Client: The target is an EVE domain-containing protein from Eubacteriales.

Target sequence: MTSWVIPCNEKYYNHRDAFANLEYIDWRQSTNVEIGDEVYIYVGQSVGAILYKCNVINVDMNTCSDNDMEYNINGQLSTVGRYMRLKLVQSFEDGKFPRKALLENGLKTVQGPTKATEQLIAYLEQ

Starting nanobody: QVQLQESGGGSVQAGGSLRLSCVASGSVSRINIMDWYRQAPGKQRELVAGISRYGYTYYGDFVKGRFTISRDNAKNTVYLQMDSLKPEDTAVYYCAADTGNPYDLGDDYWGHGTQVTVSS

Co-folded model of the target and the binder:
Amino acid sequence: MTSWVIPCNEKYYNHRDAFANLEYIDWRQSTNVEIGDEVYIYVGQSVGAILYKCNVINVDMNTCSDNDMEYNINGQLSTVGRYMRLKLVQSFEDGKFPRKALLENGLKTVQGPTKATEQLIAYLEQ
Amino acid sequence: QVQLQESGGGSVQAGGSLRLSCVASGSVSRINIMDWYRQAPGKQRELVAGISRYGYTYYGDFVKGRFTISRDNAKNTVYLQMDSLKPEDTAVYYCAADTGNPYDLGDDYWGHGTQVTVSS
Repeated sequence: MTSWVIPCNEKYYNHRDAFANLEYIDWRQSTNVEIGDEVYIYVGQSVGAILYKCNVINVDMNTCSDNDMEYNINGQLSTVGRYMRLKLVQSFEDGKFPRKALLENGLKTVQGPTKATEQLIAYLEQ
Repeated sequence: QVQLQESGGGSVQAGGSLRLSCVASGSVSRINIMDWYRQAPGKQRELVAGISRYGYTYYGDFVKGRFTISRDNAKNTVYLQMDSLKPEDTAVYYCAADTGNPYDLGDDYWGHGTQVTVSS
């Protein structure tokens, strides 16, 4: 089981409504995640924090669901691609895991998917 | 890397119009959104308008239909037509470009800004 930190760009994705309304989220897969891995979603731009913890429940899917397209904003996005399916485990308040604290506790970058260090996992599980 | 150059700023009387331009150069194929922001002295920078490579537009609440953003992808240029200008529109206007998508934060690039001054 591997834990990942994966960015969400709020400029292009309505994460608040998606995580409130969808049973599971189909997310672009750019790494070799496995079923049973954990994913922490870092919401960038103005939020600048980890807001969601998810489990990976499916991988290597060739399309996302049509329901996920409703939450893509500012652009046209094809449903064809490489997707993983995420199930929300927990939402966090905006101030709980801000970028400054994440960097102090082992997060190296938010520019793309990265494996969480043991230090970061310990911090996030507090 | 992306470079942005604004032009078209200047001084006008209230009720007047200006057209700002921003030309992008460098790694322009990765640009998804081009935006205009503004900042008046002592105030925080605020969104004016944005346009995606697919033609979606959005505006700051204060715009209220007075400004129109447009984009010429062949010239890698974004325009801001500003009509019915008010003294409170006085600010430095910055062009910004964003190479992100839903799943990638990308990079933000900024121009140097162009001054807009609206006299009462």

Consultant: Every structure and outcome here is a prediction, and none is an experimental measurement.

Client: Numbering each chain sequentially, what happens with the binder changes N to V at position 32 and Y to N at position 103?

Consultant: Predicted affinity falls, so the starting design remains the current lead. There, N32 in CDR1 touches target Y12, and Y103 in CDR3 lies against target W27, R28 and L77. The new design cannot be placed reliably on the target, and neither change can be blamed alone.

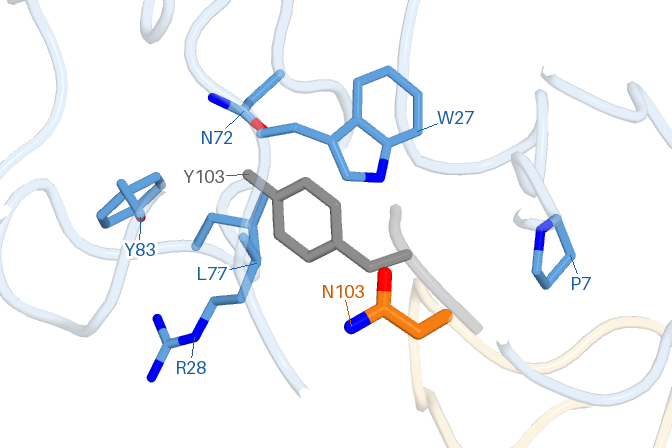
Y to N at position 103, with the old side chain gray, the new one orange, and target residues including W27, R28 and L77 blue. Only one of the repeated predictions is pictured each time, with dashes for its possible hydrogen bonds; the text follows the consensus of the predictions, so the two can differ.

Client: What about N to D at position 101?

Consultant: Predicted affinity rises, and this becomes the current lead. The CDR3 residue keeps its backbone hydrogen bond to target N9 and adds a salt bridge to target R28. Aspartate supplies a negative charge with little difference in size, which probably explains the gain, though some contacts elsewhere also shift.

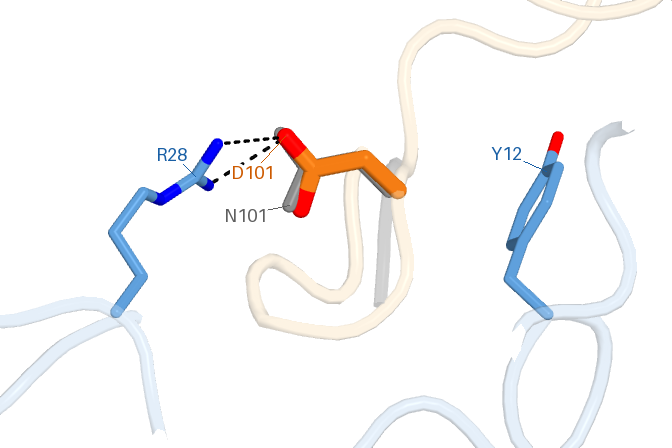
N to D at position 101, beside target Y12 and R28.

Client: And L to F at position 105, with D to T at position 108?

Consultant: The design ranks better, so both CDR3 changes carry forward. L105 contacts target P7, N9, G44 and V110; phenylalanine also reaches C8, Y42 and Q45, although a backbone hydrogen bond to N9 goes. Binder D108 only grazes target K11, and threonine finds no lasting partner. The broader ring plausibly covers its patch better, but the effects are not separated.

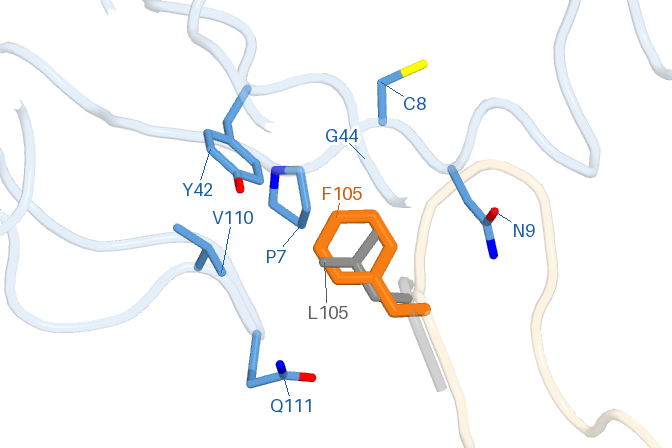
L to F at position 105, among target P7, C8, N9, Y42, G44 and V110.

Client: How does Y to F at position 103 fare?

Consultant: It comes out behind in the prediction. Both rings rest against target W27 and R28, so the contacts do not explain why losing the hydroxyl matters.

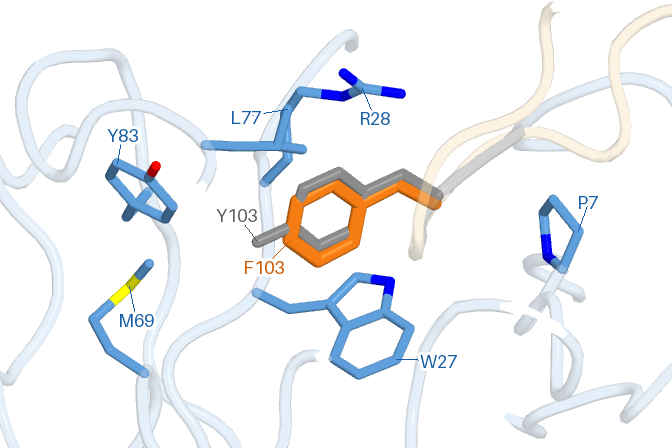
Y to F at position 103, near target W27, R28 and Y83.

Client: Suppose we combine N to R at position 32 with D to E at position 98?

Consultant: Predicted affinity is lower. Binder position 32 trades target Y12 for L77 and brings a positive charge near target R28. In CDR3, E98 retains aspartate's salt bridge to target K11 and hydrogen bond to Y12, but no longer nestles against that ring. Binder D35 also loses its bridge to target K11. Charge repulsion, the longer acid, or both could be responsible.

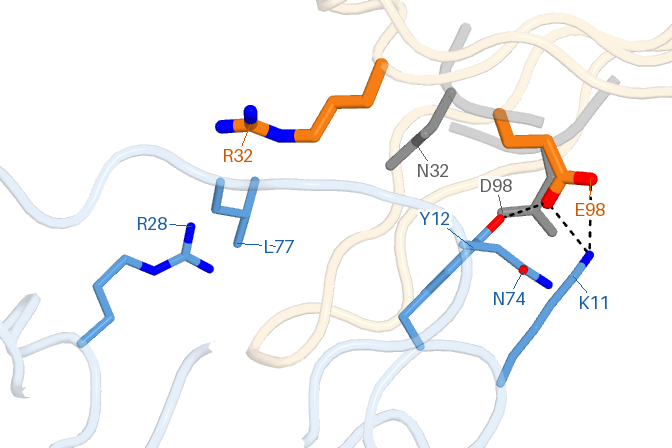
N to R at position 32 and D to E at position 98, with target K11, Y12, R28 and L77.

Client: What does Y to A at position 103 do?

Consultant: Predicted affinity falls sharply. Alanine still touches target W27 but loses R28. A methyl group probably cannot replace the broad face that tyrosine offers these large, flat-ended side chains.

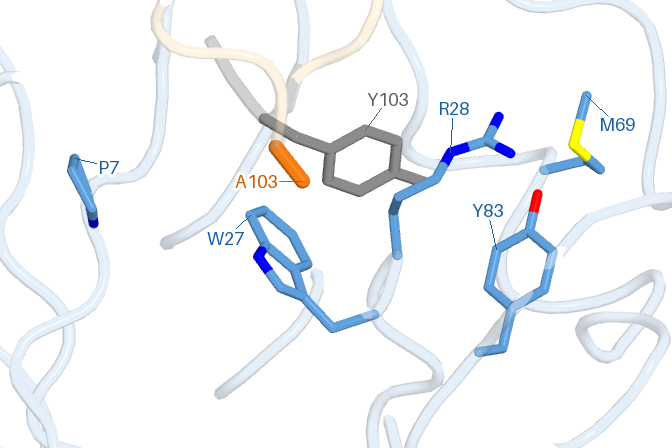
Y to A at position 103, near target W27, R28 and Y83.

Client: And I to Y at position 33?

Consultant: This ranks better and becomes the current lead. In CDR1, isoleucine meets target Y12 and N74, while tyrosine keeps only Y12. Binder Y56 gains target G75, and binder Y58 gains N74. Meanwhile, binder N32 leaves target Y12, binder D35 loses its salt bridge, and binder S52 loses its hydrogen bond to the target N74 backbone. Aromatic pairing with Y12 may help, but so much rearrangement leaves the cause uncertain.

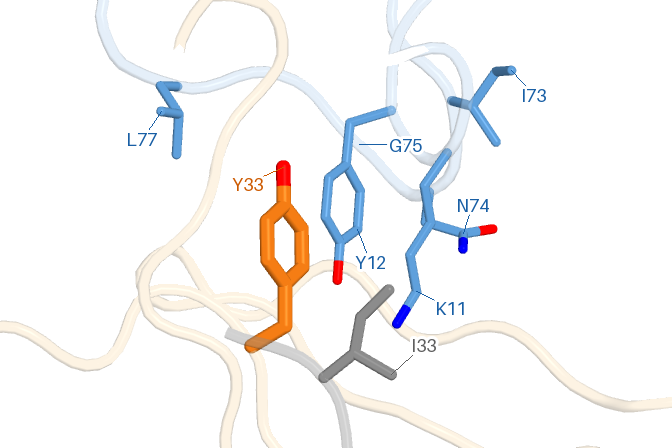
I to Y at position 33, with target K11, Y12, N74 and G75.

Client: What about S to F at position 52, plus F to P at position 105?

Consultant: That comes out far behind in the prediction, with no dependable binding arrangement. In the current lead, S52 in CDR2 only brushes target N74, while F105 covers the patch around target P7, Y42 and V110. Proline removes the aromatic ring and constrains the backbone, and bulk at 52 may add a separate problem.

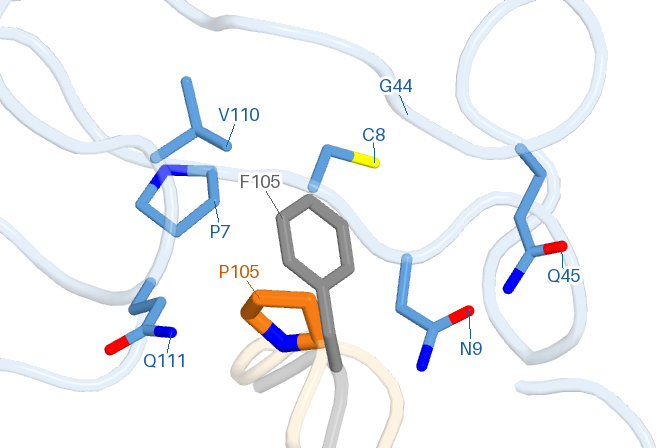
F to P at position 105, among target P7, N9, G44 and V110.

Client: Does Y to F at position 54 make a difference?

Consultant: Predicted affinity is about the same, and the current lead keeps its tyrosine. Either ring at this CDR2 position leans on target L77, with phenylalanine also reaching S78. The hydroxyl seems dispensable here.

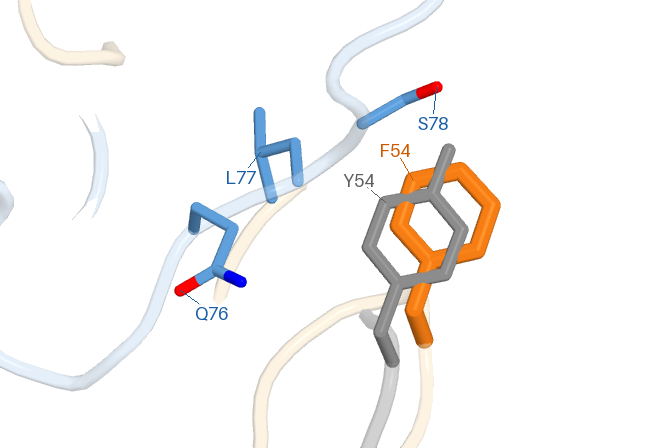
Y to F at position 54, beside target Q76, L77 and S78.

Client: How about Y to F at position 33, with D to R at position 98?

Consultant: Predicted affinity is far lower, and the design has no trustworthy placement. In the current lead, both residues contact target Y12, and D98 also pairs with target K11. Facing that lysine with a positive arginine is a likely problem, though the lost hydroxyl at 33 could contribute.

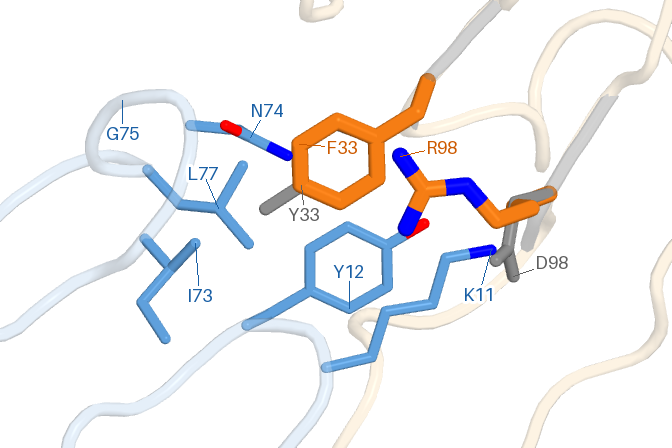
Y to F at position 33 and D to R at position 98, overlaid on the earlier design's pose near target K11 and Y12.

Client: What happens with S to L at position 52?

Consultant: It ranks worse. Serine hardly reaches target N74, whereas leucine contacts G75, Q76 and L77 in the same target loop. Those added contacts do not explain the decline, and they show that touching more of the target need not help.

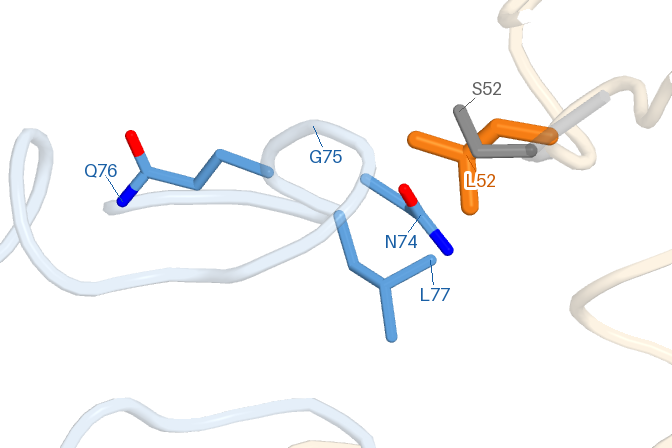
S to L at position 52, alongside target N74, G75, Q76 and L77.

Client: And Y to S at position 58?

Consultant: Predicted affinity falls. This CDR2 tyrosine rests against target N74, which serine only skims. The shorter side chain probably lacks the reach to support that loop.

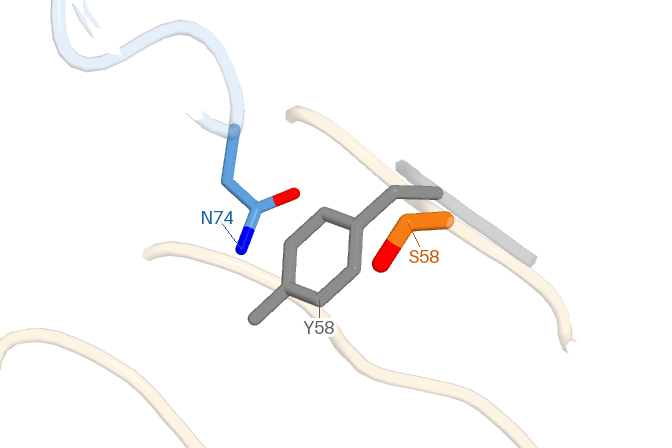
Y to S at position 58, next to target N74.

Client: What comes of D to G at position 98, together with D to P at position 104?

Consultant: The design ranks far worse, and no convincing complex emerges. Glycine removes the acid that engages target K11 and Y12. Binder D104 in CDR3 hydrogen bonds through its backbone to target N9, an arrangement that rigid proline could disturb. Either change, or both, might account for the drop.

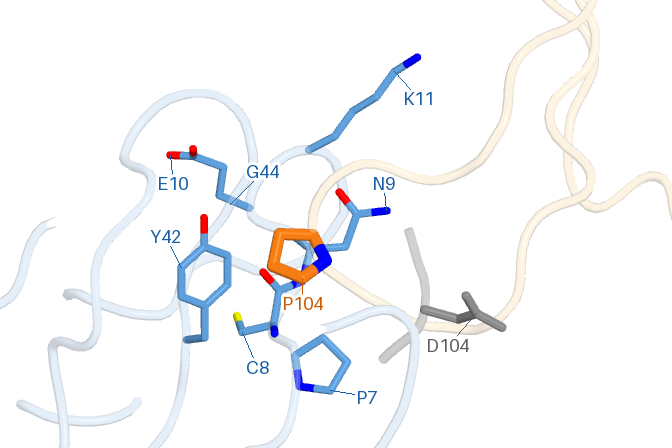
D to P at position 104, overlaid on the earlier design's pose near target C8, N9 and K11.

Client: What about D to T at position 98 alone?

Consultant: Predicted affinity falls steeply, and the binder's placement becomes uncertain. Neutral threonine cannot replace aspartate's salt bridge to target K11, and may not preserve its hydrogen bond to Y12. This single change shows that D98 matters to the prediction in its own right.

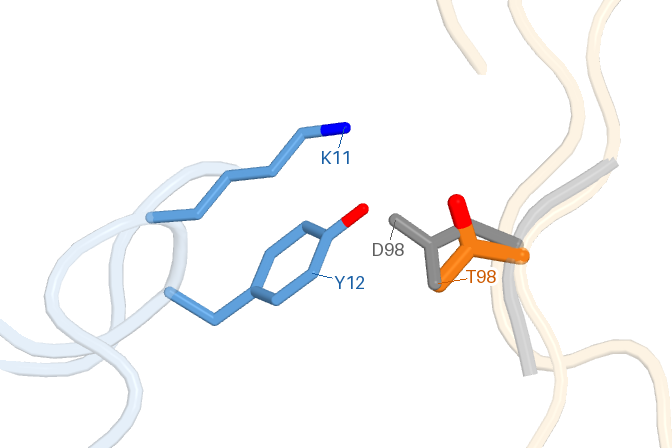
D to T at position 98, overlaid on the earlier design's pose beside target K11 and Y12.

Client: How do P to L at position 102 and Y to I at position 103 fare together?

Consultant: They come out far behind in the prediction. Leucine keeps proline's backbone hydrogen bond with target N9 and its contacts with Y12 and Y13. Isoleucine keeps target W27 and R28 but exchanges Y83 for I6. Such similar contacts hardly explain so large a drop; losing proline's stiffness in CDR3 or tyrosine's flat face might.

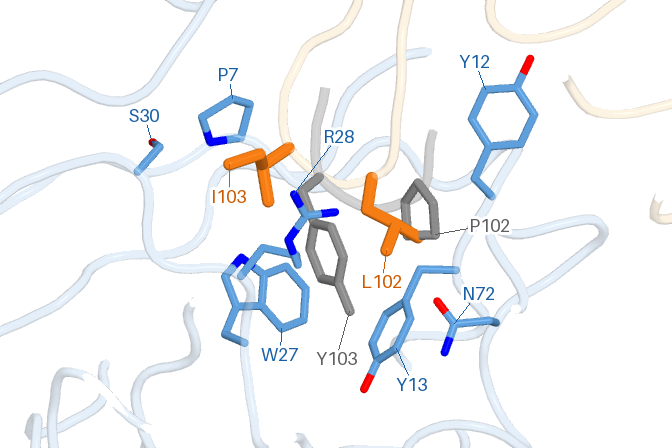
P to L at position 102 and Y to I at position 103, with target Y12, Y13, W27 and R28.

Client: And Y to L at position 58?

Consultant: Predicted affinity is lower. Leucine loses target N74 and makes no stable contact, while a few contacts elsewhere shift. Taken with the serine result, this suggests that tyrosine's reach or shape matters, and that hydrophobicity alone is insufficient.

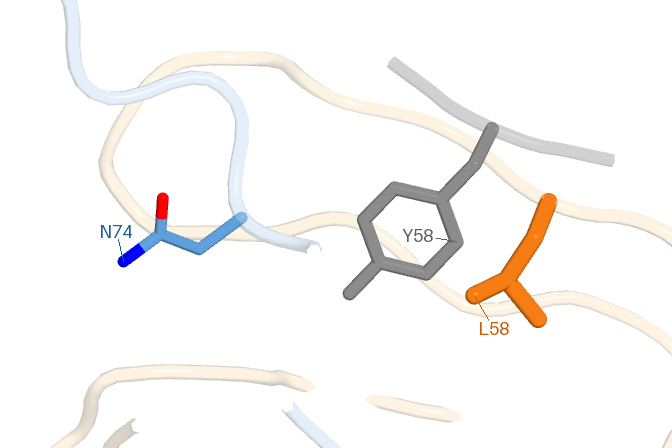
Y to L at position 58, next to target N74.

Client: What does F to N at position 105 do?

Consultant: It ranks far worse. Phenylalanine spans target P7, C8, N9, Y42, G44, Q45 and V110, whereas asparagine holds only V110, hydrogen bonding to its backbone. The binder shifts, and its Y54 and Y56 lose their contacts with target L77, N74 and G75. New hydrogen bonds from binder D104 and G106 apparently cannot make up for the lost packing.

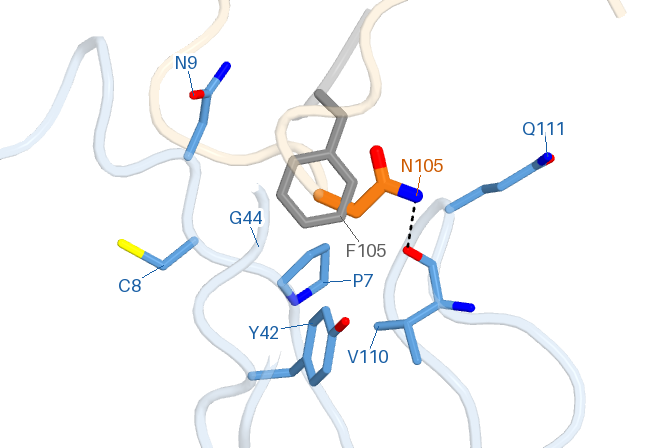
F to N at position 105, among target P7, N9, Y42, G44 and V110.

Client: Which design is best overall?

Consultant: The current lead, whose predicted affinity is far higher than the starting design's and whose interface is modelled with confidence. It carries I to Y at position 33, N to D at position 101, L to F at position 105 and D to T at position 108.

Its sequence: QVQLQESGGGSVQAGGSLRLSCVASGSVSRINYMDWYRQAPGKQRELVAGISRYGYTYYGDFVKGRFTISRDNAKNTVYLQMDSLKPEDTAVYYCAADTGDPYDFGDTYWGHGTQVTVSS

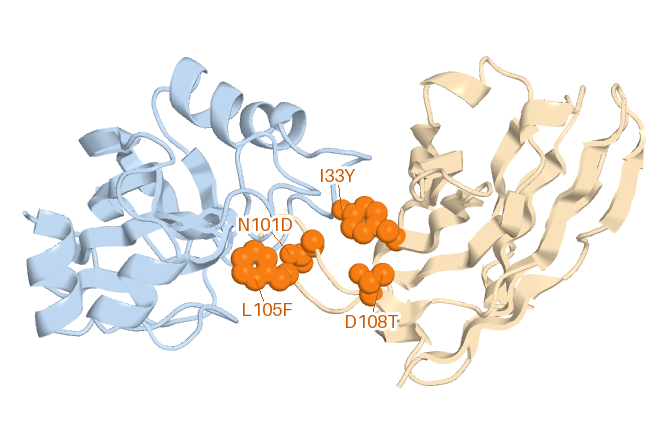
The whole final complex, with the target pale blue, the binder pale orange, and side chains that differ from the start as orange spheres.

Client: So what does this target want from a binder?

Consultant: The predictions favor an interface carried by CDR3, with acids facing the target's positive charges: binder D98 toward target K11, and binder D101 toward target R28. They also favor tyrosine at 103, against target W27, R28 and Y83, and phenylalanine at 105, on the patch around target P7, Y42 and V110. The binder backbone at 101, 102 and 104 hydrogen bonds to target N9, so P102 and D104 seem worth keeping, although neither is changed alone.

Around that core, the predictions prefer binder tyrosines at 33, against target Y12, and at 58, against target N74. Binder Y56 and either tyrosine or phenylalanine at 54 line the same target loop as Y58.

They argue against removing the acid at 98, replacing tyrosine at 103 even with phenylalanine, putting a small polar residue at 105, using leucine at 52, or giving up the ring at 58. A positive charge near target R28 is also suspect, though that evidence comes only from a paired change.